Reading a nanobody's interface with a prohead protease

An asparagine at the end of a helix lay at the heart of the modelled binding site on the target, a prohead protease from Eubacteriales. Nothing was measured in a lab: structures and outcomes alike were computed.

Target sequence: MDIRKLLFKTLNIKPITNLTVDNKVYYLHIPNIPKEGQYVEYEILNEYGEDYGDGREILTTYRIQVDIFSYKAGDKFFELEKEIRKAMLSNGFIKENVFDAYEKETKLYHKAMRFNITL

Starting nanobody, numbered sequentially along the chain: EVQLVESGGGVVQPGGSLRLSCAASGFTFKDHAMYWYRQAAGIERELIASIFISGLTAYVDSVKGRFTISRDNSENTMYLQMNSLRAEDTGLYYCATRLDTSSTDIPVWGQGTLVTVSS

In silico complex, binder last:
């Protein structure tokens, strides 16, 4: 299983992409930061093996971050968070913590959403 | 009422094949990842195969290449095609999903269907 493909297919859906400025989600980094609206980046923070079935199998746990960057912390910003959370949880990811920040230099609101999955 | 009903288990010889079915009701089947678990005597239930909303699949190593998970969203049914069966595949097979998106790890289970592989 390719975790990057699973992540892309989970996030690249119309309820999410319709809320982004260019109708896309980006692995690691958007090539050109837009001047308005909001965008989504995702990354794999780490991975590690775990014994499963009393040592009969080895599975990999992936820790995931999905980032929303937005020039406005309004209804569309919170709707995008909700749609990302819904898609990730429905596809078997487990929610961890969420971190909010405001970046003064770029004037972007930033929401970092963390998840894990074991495959 | 959420309901998962497994069928298709039976007794087969080593090297034989079986096809399991999981009929789902009481939720929007197409919007959830689905799973097969296996429970051998004296062992806890173990995840063996996953099918995600996109149709991507994942398998534990012991069944990879022998088992194929699939779904038919129009019939609200998931399948497990089991080929090249071995004695160690003997056990109770459960289908599962997760409906509570609040971060619990407790799946919703069916009743199970028994697979016995013996000469």
């Amino acid at each position: 299983m390719d975790i990057r493909k699973l992540l892309f297919k989970t996030l690249n859906i119309k309820p999410i992409t319709n809320l982004t400025v260019d109708n896309k989600v980006y692995y690691l980094h958007i090539p050109n930061i837009p001047k308005e609206g909001q965008y989504v980046e995702y990354e794999i923070l780490n991975e590690y093996g775990e014994d499963y079935g009393d040592g009969r199998e080895i599975l990999t746990t992936y820790r995931i971050q999905v980032d929303i960057f937005s020039y406005k912390a309004g209804d569309k910003f919170f709707e995008l968070e909700k749609e990302i959370r819904k898609a990730m949880l429905s596809n078997g990811f487990i929610k961890e913590n969420v971190f909010d920040a405001y970046e003064k230099e770029t004037k972007l609101y930033h929401k970092a959403m963390r998840f894990n999955i074991t495959l | 009422e959420v309901q998962l009903v497994e069928s298709g288990g039976g007794v087969v010889q080593p090297g034989g094949s079986l096809r399991l079915s999981c009929a789902a009701s009481g939720f929007t089947f197409k919007d959830h990842a689905m799973y097969w678990y296996r429970q051998a005597a004296g062992i806890e239930r173990e995840l063996i195969a996953s099918i995600f909303i996109s149709g991507l699949t994942a398998y534990v190593d012991s069944v990879k290449g022998r088992f194929t998970i699939s779904r038919d969203n129009s019939e609200n049914t998931m399948y497990l095609q089991m080929n090249s069966l071995r004695a160690e595949d003997t056990g109770l097979y459960y289908c599962a999903t997760r409906l509570d998106t609040s971060s619990t790890d407790i799946p919703v289970w069916g009743q199970g269907t028994l697979v016995t592989v013996s000469s």

That asparagine, target Asn91, and its neighbour Ser90 met the binder's CDR1 and CDR2 loops. CDR2 also covered target Met1, Lys5, Leu6, Lys9 and Leu119, CDR3 reached target Leu89, and the framework lay against target Tyr52, Gly53, Arg56 and Glu57. Each binder mutant was built on and compared with the reference, the best design so far, initially the starting nanobody.

The first mutant carried p.Ile53Ser and p.Arg98Gln; relative to the reference, predicted binding deteriorated sharply. Binder Ile53 had rested against target Ser90 and Asn91, with a backbone hydrogen bond to the latter, while Arg98 in CDR3 had only grazed target Gly92 and Ile94. The mutant could not be placed reliably. Lost nonpolar packing at position 53 was a plausible cause, but either mutation could have been responsible.

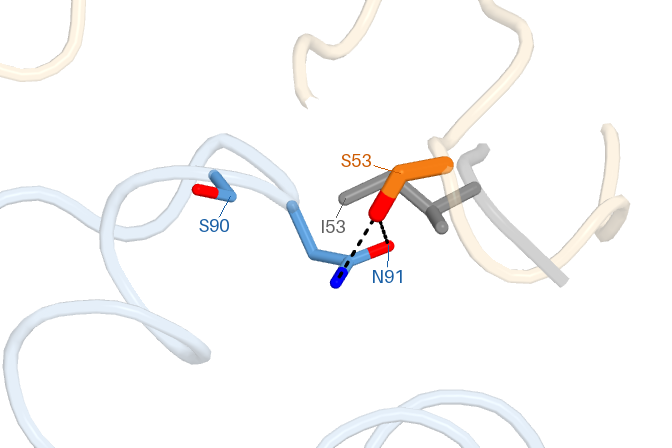
Close-up of p.Ile53Ser beside target Ser90 and Asn91, with the old side chain gray, the new one orange and target residues blue. These views use one predicted model apiece and draw its polar contacts as dashes; the description keeps to bonds found in a majority of the models.

Modelled next was p.Ser103Tyr, which appeared to leave binding essentially unaffected. Ser103 in CDR3 had brushed target Lys95, and the tyrosine found no lasting partner, so its ring presumably had nothing to contribute. Serine was retained.

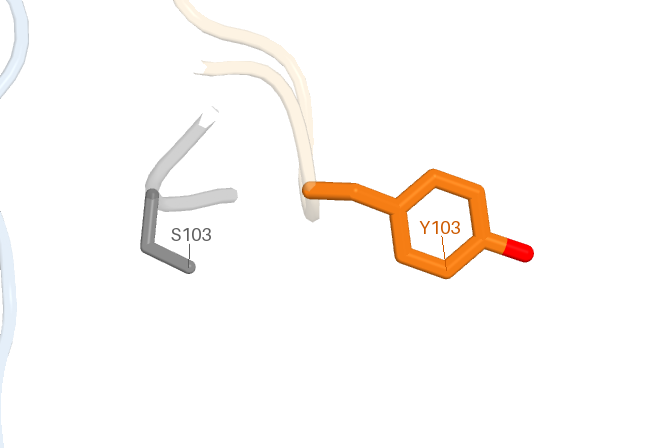
Close-up of p.Ser103Tyr, with the old binder laid onto the new pose and no target residue near enough to draw.

For this binder, p.Ala58Trp with p.Thr101Leu was predicted to be roughly neutral. In CDR2, tryptophan kept alanine's contact with target Met1 and extended to target Leu59 and Leu119, a nonpolar patch suited to an aromatic ring. In CDR3, leucine lost threonine's contact with target Leu89. Gain and loss may have cancelled, and neither mutation was kept.

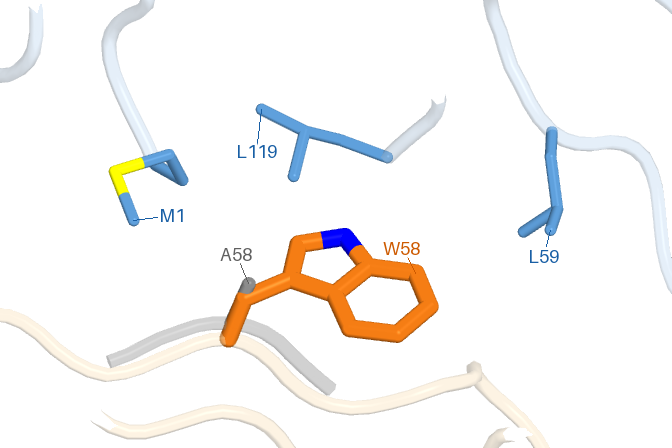
Close-up of p.Ala58Trp with target Met1, Leu59 and Leu119.

With p.Arg98Leu and p.Asp105Thr, the computed association deteriorated greatly, and no dependable pose emerged. Both CDR3 residues had been marginal, Arg98 near target Gly92 and Ile94, and Asp105 near target Ile94. Such faint contacts did not explain the loss, although removing the charges might have altered the loop's shape.

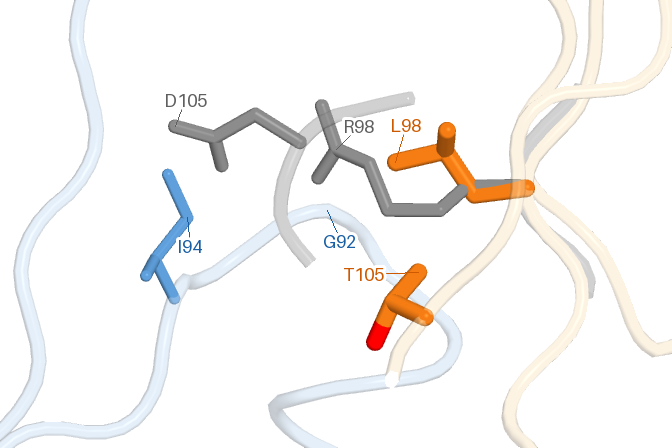
Close-up of p.Arg98Leu and p.Asp105Thr, laid onto the reference pose, with target Gly92 and Ile94.

Another mutant combined p.Ser54Asp and p.Arg98Tyr; predicted binding fell far below the reference. Ser54 in CDR2 had lain against target Lys9, where an aspartate might have formed a salt bridge, but the complex was too uncertain to show one. Binder Arg98 had now been replaced in three poor mutants, suggesting that it mattered, though it was never changed alone.

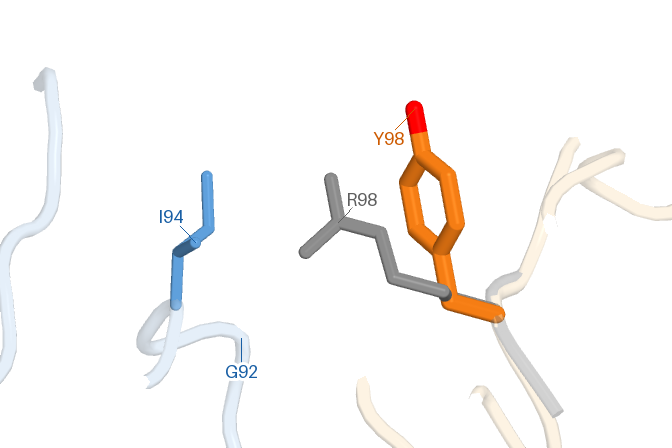
Close-up of p.Arg98Tyr, laid onto the reference pose, with target Gly92 and Ile94.

When p.Leu56Tyr and p.Ser103Thr were modelled, they appeared to impair binding severely, leaving the pose unresolved. Leu56 in CDR2 had nestled against target Lys5, Leu6 and Lys9, on a helix where the lysines' carbon chains could add nonpolar surface. Since binder position 103 had tolerated tyrosine, a poor fit of the bulkier ring at 56 was the likelier cause.

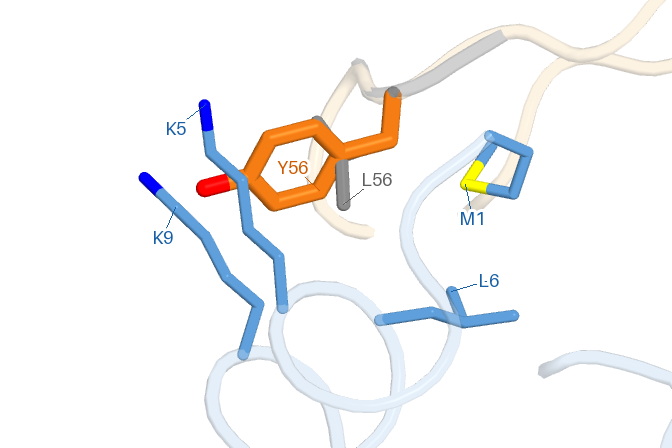
Close-up of p.Leu56Tyr, laid onto the reference pose, with target Met1, Lys5, Leu6 and Lys9.

For this binder, p.Phe52His with p.Ile53Thr greatly hindered predicted binding. Phe52 in CDR2 had sat among target Met1, Leu6, Asn91 and Leu119, a largely hydrophobic pocket beside the helix end covered by binder Ile53. No trustworthy complex emerged. Both replacements were more polar, and probably less suited to burial there.

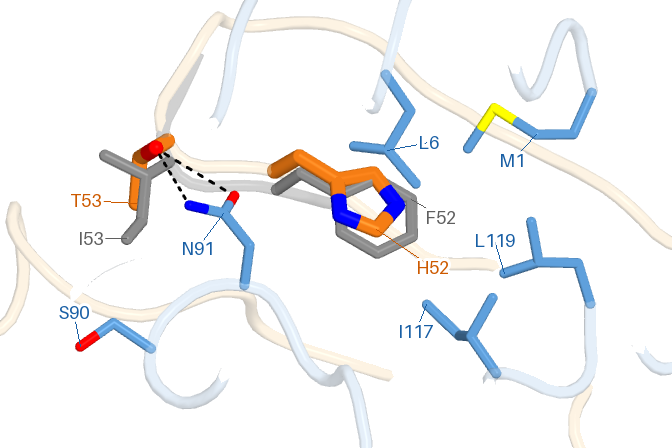
Close-up of p.Phe52His and p.Ile53Thr with target Met1, Leu6, Ser90, Asn91, Ile117 and Leu119.

With p.Ala58Leu and p.Thr101Val, the modelled association became far weaker and its geometry uncertain. Binder Ala58 had touched target Met1, and binder Thr101 target Leu89. Larger residues had been tolerated at both positions, so neither size nor these contacts accounted for the result.

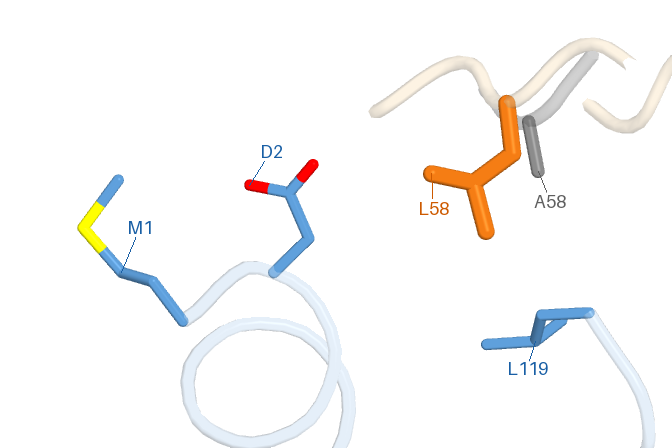
Close-up of p.Ala58Leu with target Met1, Asp2 and Leu119.

The next mutant carried p.His32Tyr; relative to the reference, predicted binding improved greatly. His32 in CDR1 had scarcely reached target Ser90, whereas tyrosine settled against it. The longer aromatic side chain probably covered the helix end better, beside the backbone hydrogen bond between binder Ala33 and target Ser90. This mutant became the reference.

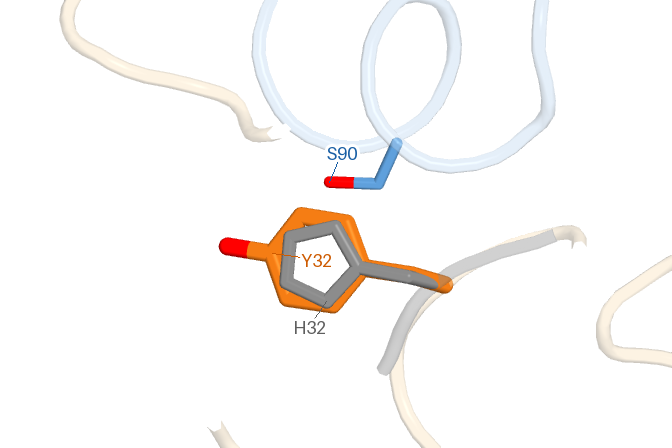
Close-up of p.His32Tyr with target Ser90.

Modelled on that background, p.Ile53Asn and p.Asp100Tyr appeared to impair binding heavily. Binder Ile53 had covered target Ser90 and Asn91, and Asp100 in CDR3 had leaned on target Leu89. The new contacts could not be established. A polar residue at 53 again accompanied a loss, though crowding by the tyrosine was also possible.

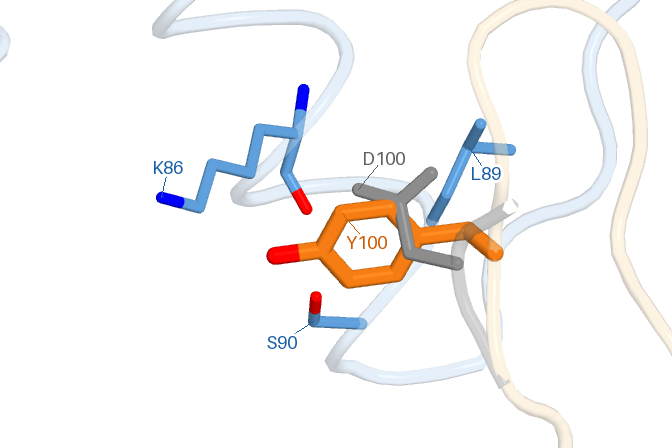
Close-up of p.Asp100Tyr, laid onto the reference pose, with target Lys86, Leu89 and Ser90.

Together, p.Tyr32Phe and p.Ser54Asn were predicted to hinder binding severely, and gave no credible pose. The first removed the hydroxyl from the ring beside target Ser90, and the second enlarged the residue against target Lys9. The hydroxyl may have mattered, or position 54 may have needed to stay small, as the earlier aspartate also hinted.

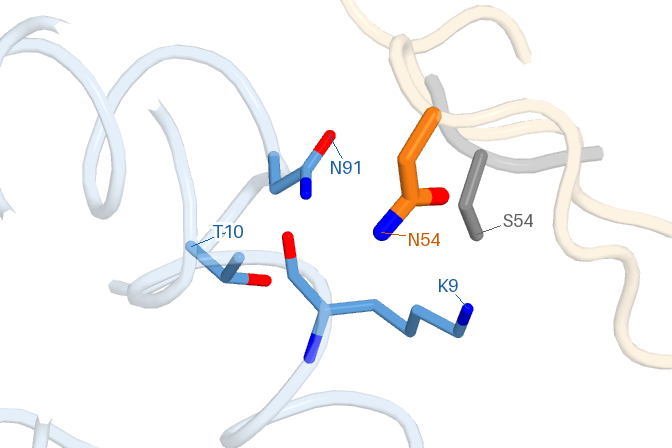
Close-up of p.Ser54Asn with target Lys9, Thr10 and Asn91.

With p.Phe52Ser and p.Ile53Met, the computed association deteriorated steeply, and the binder had no settled placement. Binder Phe52, which by now also reached target Ile117, had filled a pocket that serine would probably leave largely empty. Any separate effect of the flexible methionine near target Ser90 and Asn91 was hidden.

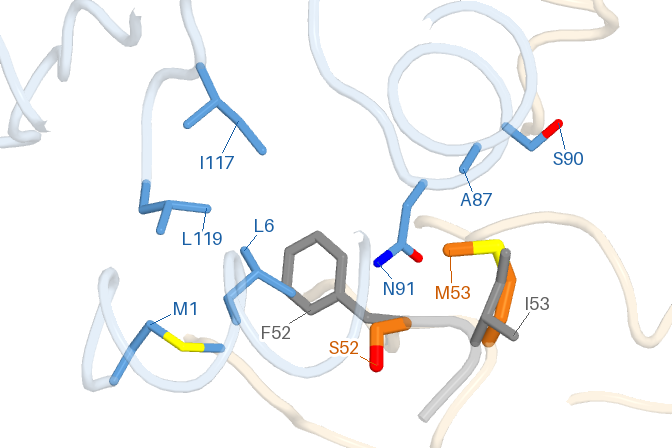
Close-up of p.Phe52Ser and p.Ile53Met, laid onto the reference pose, with target residues including Met1, Leu6, Asn91 and Leu119.

Then came p.Asp100Val with p.Thr104Gly; relative to the reference, predicted binding improved greatly. Where binder Asp100 had contacted target Leu89, valine contacted both Leu89 and Ser90, and a compact nonpolar group was presumably easier to bury there than a charge. Binder position 104 had no stable contact before or after, but glycine could have helped CDR3 bend, so the credit could not be divided. Both mutations entered the reference.

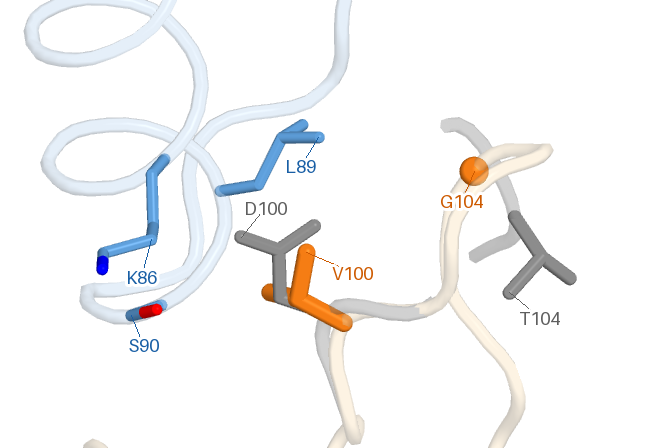
Close-up of p.Asp100Val and p.Thr104Gly with target Lys86, Leu89 and Ser90.

The pair modelled next, p.Ile53Met and p.Leu56Asp, appeared to impair binding greatly, with no reliable arrangement of the chains. Aspartate offered a charge complementary to target Lys5 and Lys9, but gave up the leucine that had covered them and target Leu6. Packing may have counted for more than charge, although methionine might also have fitted poorly against target Asn91.

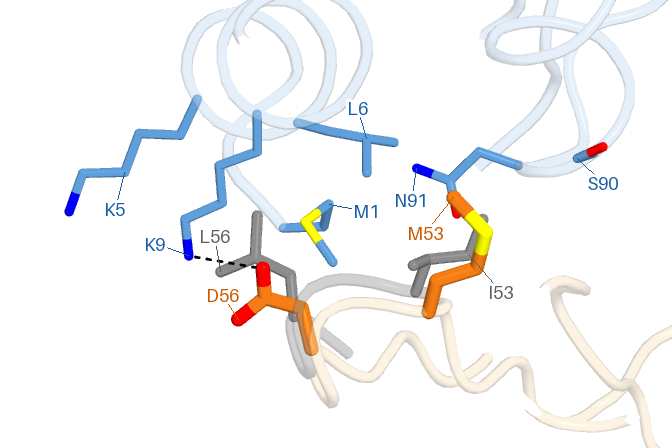
Close-up of p.Ile53Met and p.Leu56Asp with target Met1, Lys5, Leu6, Lys9, Ser90 and Asn91.

For this binder, p.Ile53Val with p.Asp105Thr helped predicted binding. Valine, still branched and nonpolar, gave up target Ser90 but kept the packing and backbone hydrogen bond with target Asn91. Threonine rested on target Leu89, which aspartate had only skimmed. New hydrogen bonds involving backbone atoms joined binder Asp31 to target Ser90, binder Arg98 to target Gly92 and binder Thr101 to target Arg85, suggesting that the loops had settled closer. Both mutations were carried forward. The result also cast suspicion on p.Arg98Leu, the earlier partner of p.Asp105Thr.

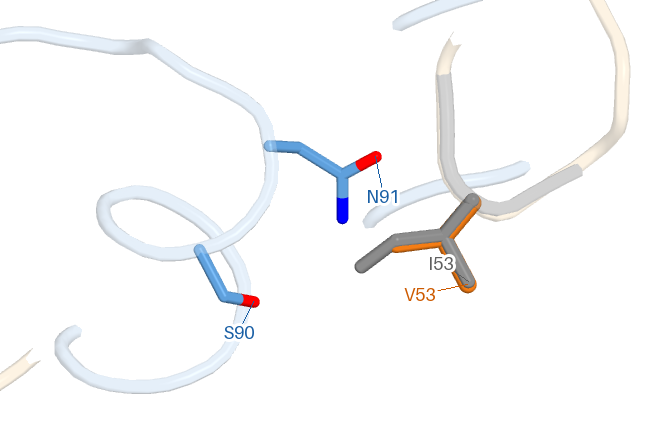
Close-up of p.Ile53Val with target Ser90 and Asn91.

With p.Phe52Tyr and p.Thr57His, the modelled association deteriorated. The tyrosine stayed in the pocket but lost target Ile117, while position 57 in CDR2 remained only just in reach of target Met1. The added hydroxyl may have kept the ring from seating as deeply in its nonpolar surroundings.

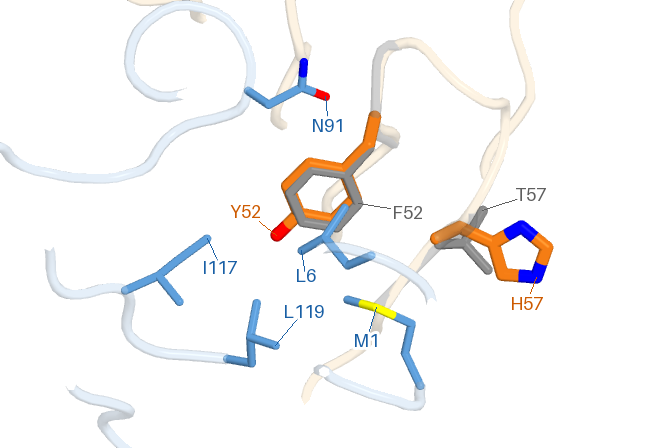
Close-up of p.Phe52Tyr and p.Thr57His with target Met1, Leu6, Asn91, Ile117 and Leu119.

A further mutant carried p.Ala33Ser and p.Arg98Gln; relative to the reference, predicted binding deteriorated. Serine preserved alanine's contacts and added a hydrogen bond to the backbone of target Ser90. However, the shorter glutamine lost arginine's hydrogen bond and packing with target Gly92, and binder Phe52 parted from target Asn91. The added bond apparently did not repay those losses.

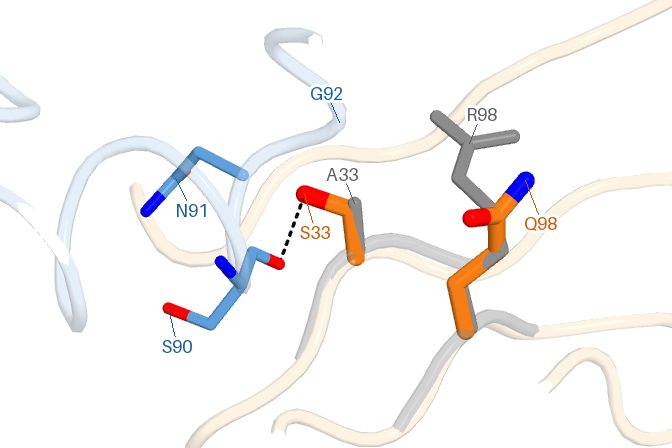
Close-up of p.Ala33Ser and p.Arg98Gln with target Ser90, Asn91 and Gly92.

The best design overall therefore carried p.His32Tyr, p.Ile53Val, p.Asp100Val, p.Thr104Gly and p.Asp105Thr. Its interface was modelled with confidence, and its predicted binding was far better than that of the start.

Final sequence: EVQLVESGGGVVQPGGSLRLSCAASGFTFKDYAMYWYRQAAGIERELIASIFVSGLTAYVDSVKGRFTISRDNSENTMYLQMNSLRAEDTGLYYCATRLVTSSGTIPVWGQGTLVTVSS

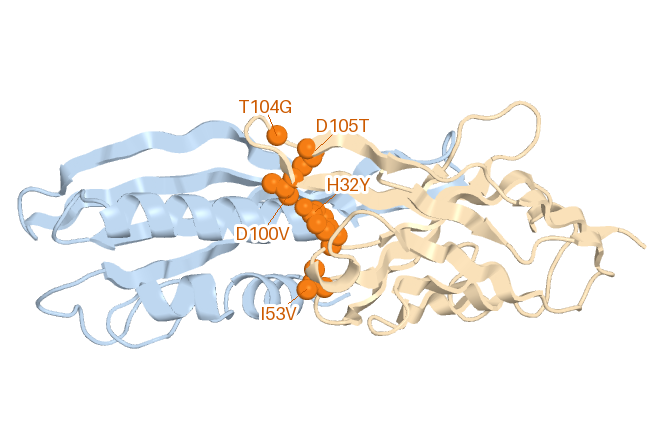
The whole final complex, with the target pale blue, the binder pale orange and the side chains that differ from the start as orange spheres.

The predictions favored a binder that enclosed the target's helix end, from Leu89 to Gly92. On the binder, that meant tyrosine at 32, the only gain traced to a single mutation, alongside Ala33, a branched nonpolar residue at 53, and compact uncharged residues at 100 and 105, accompanied by Gly104. Arginine at 98 supplied the reach to the target's backbone. On the adjoining nonpolar surface, the favored designs kept phenylalanine at 52, a small serine at 54 and leucine at 56. Framework contacts, including the salt bridge from binder Glu46 to target Arg56, persisted but were never varied.

The predictions disfavored more polar residues at binder positions 52 and 56, polar residues or methionine at 53, larger residues at 54, and every tested replacement of Arg98. Because those mutations all came in pairs, they marked changes to avoid without proving any one of them harmful alone.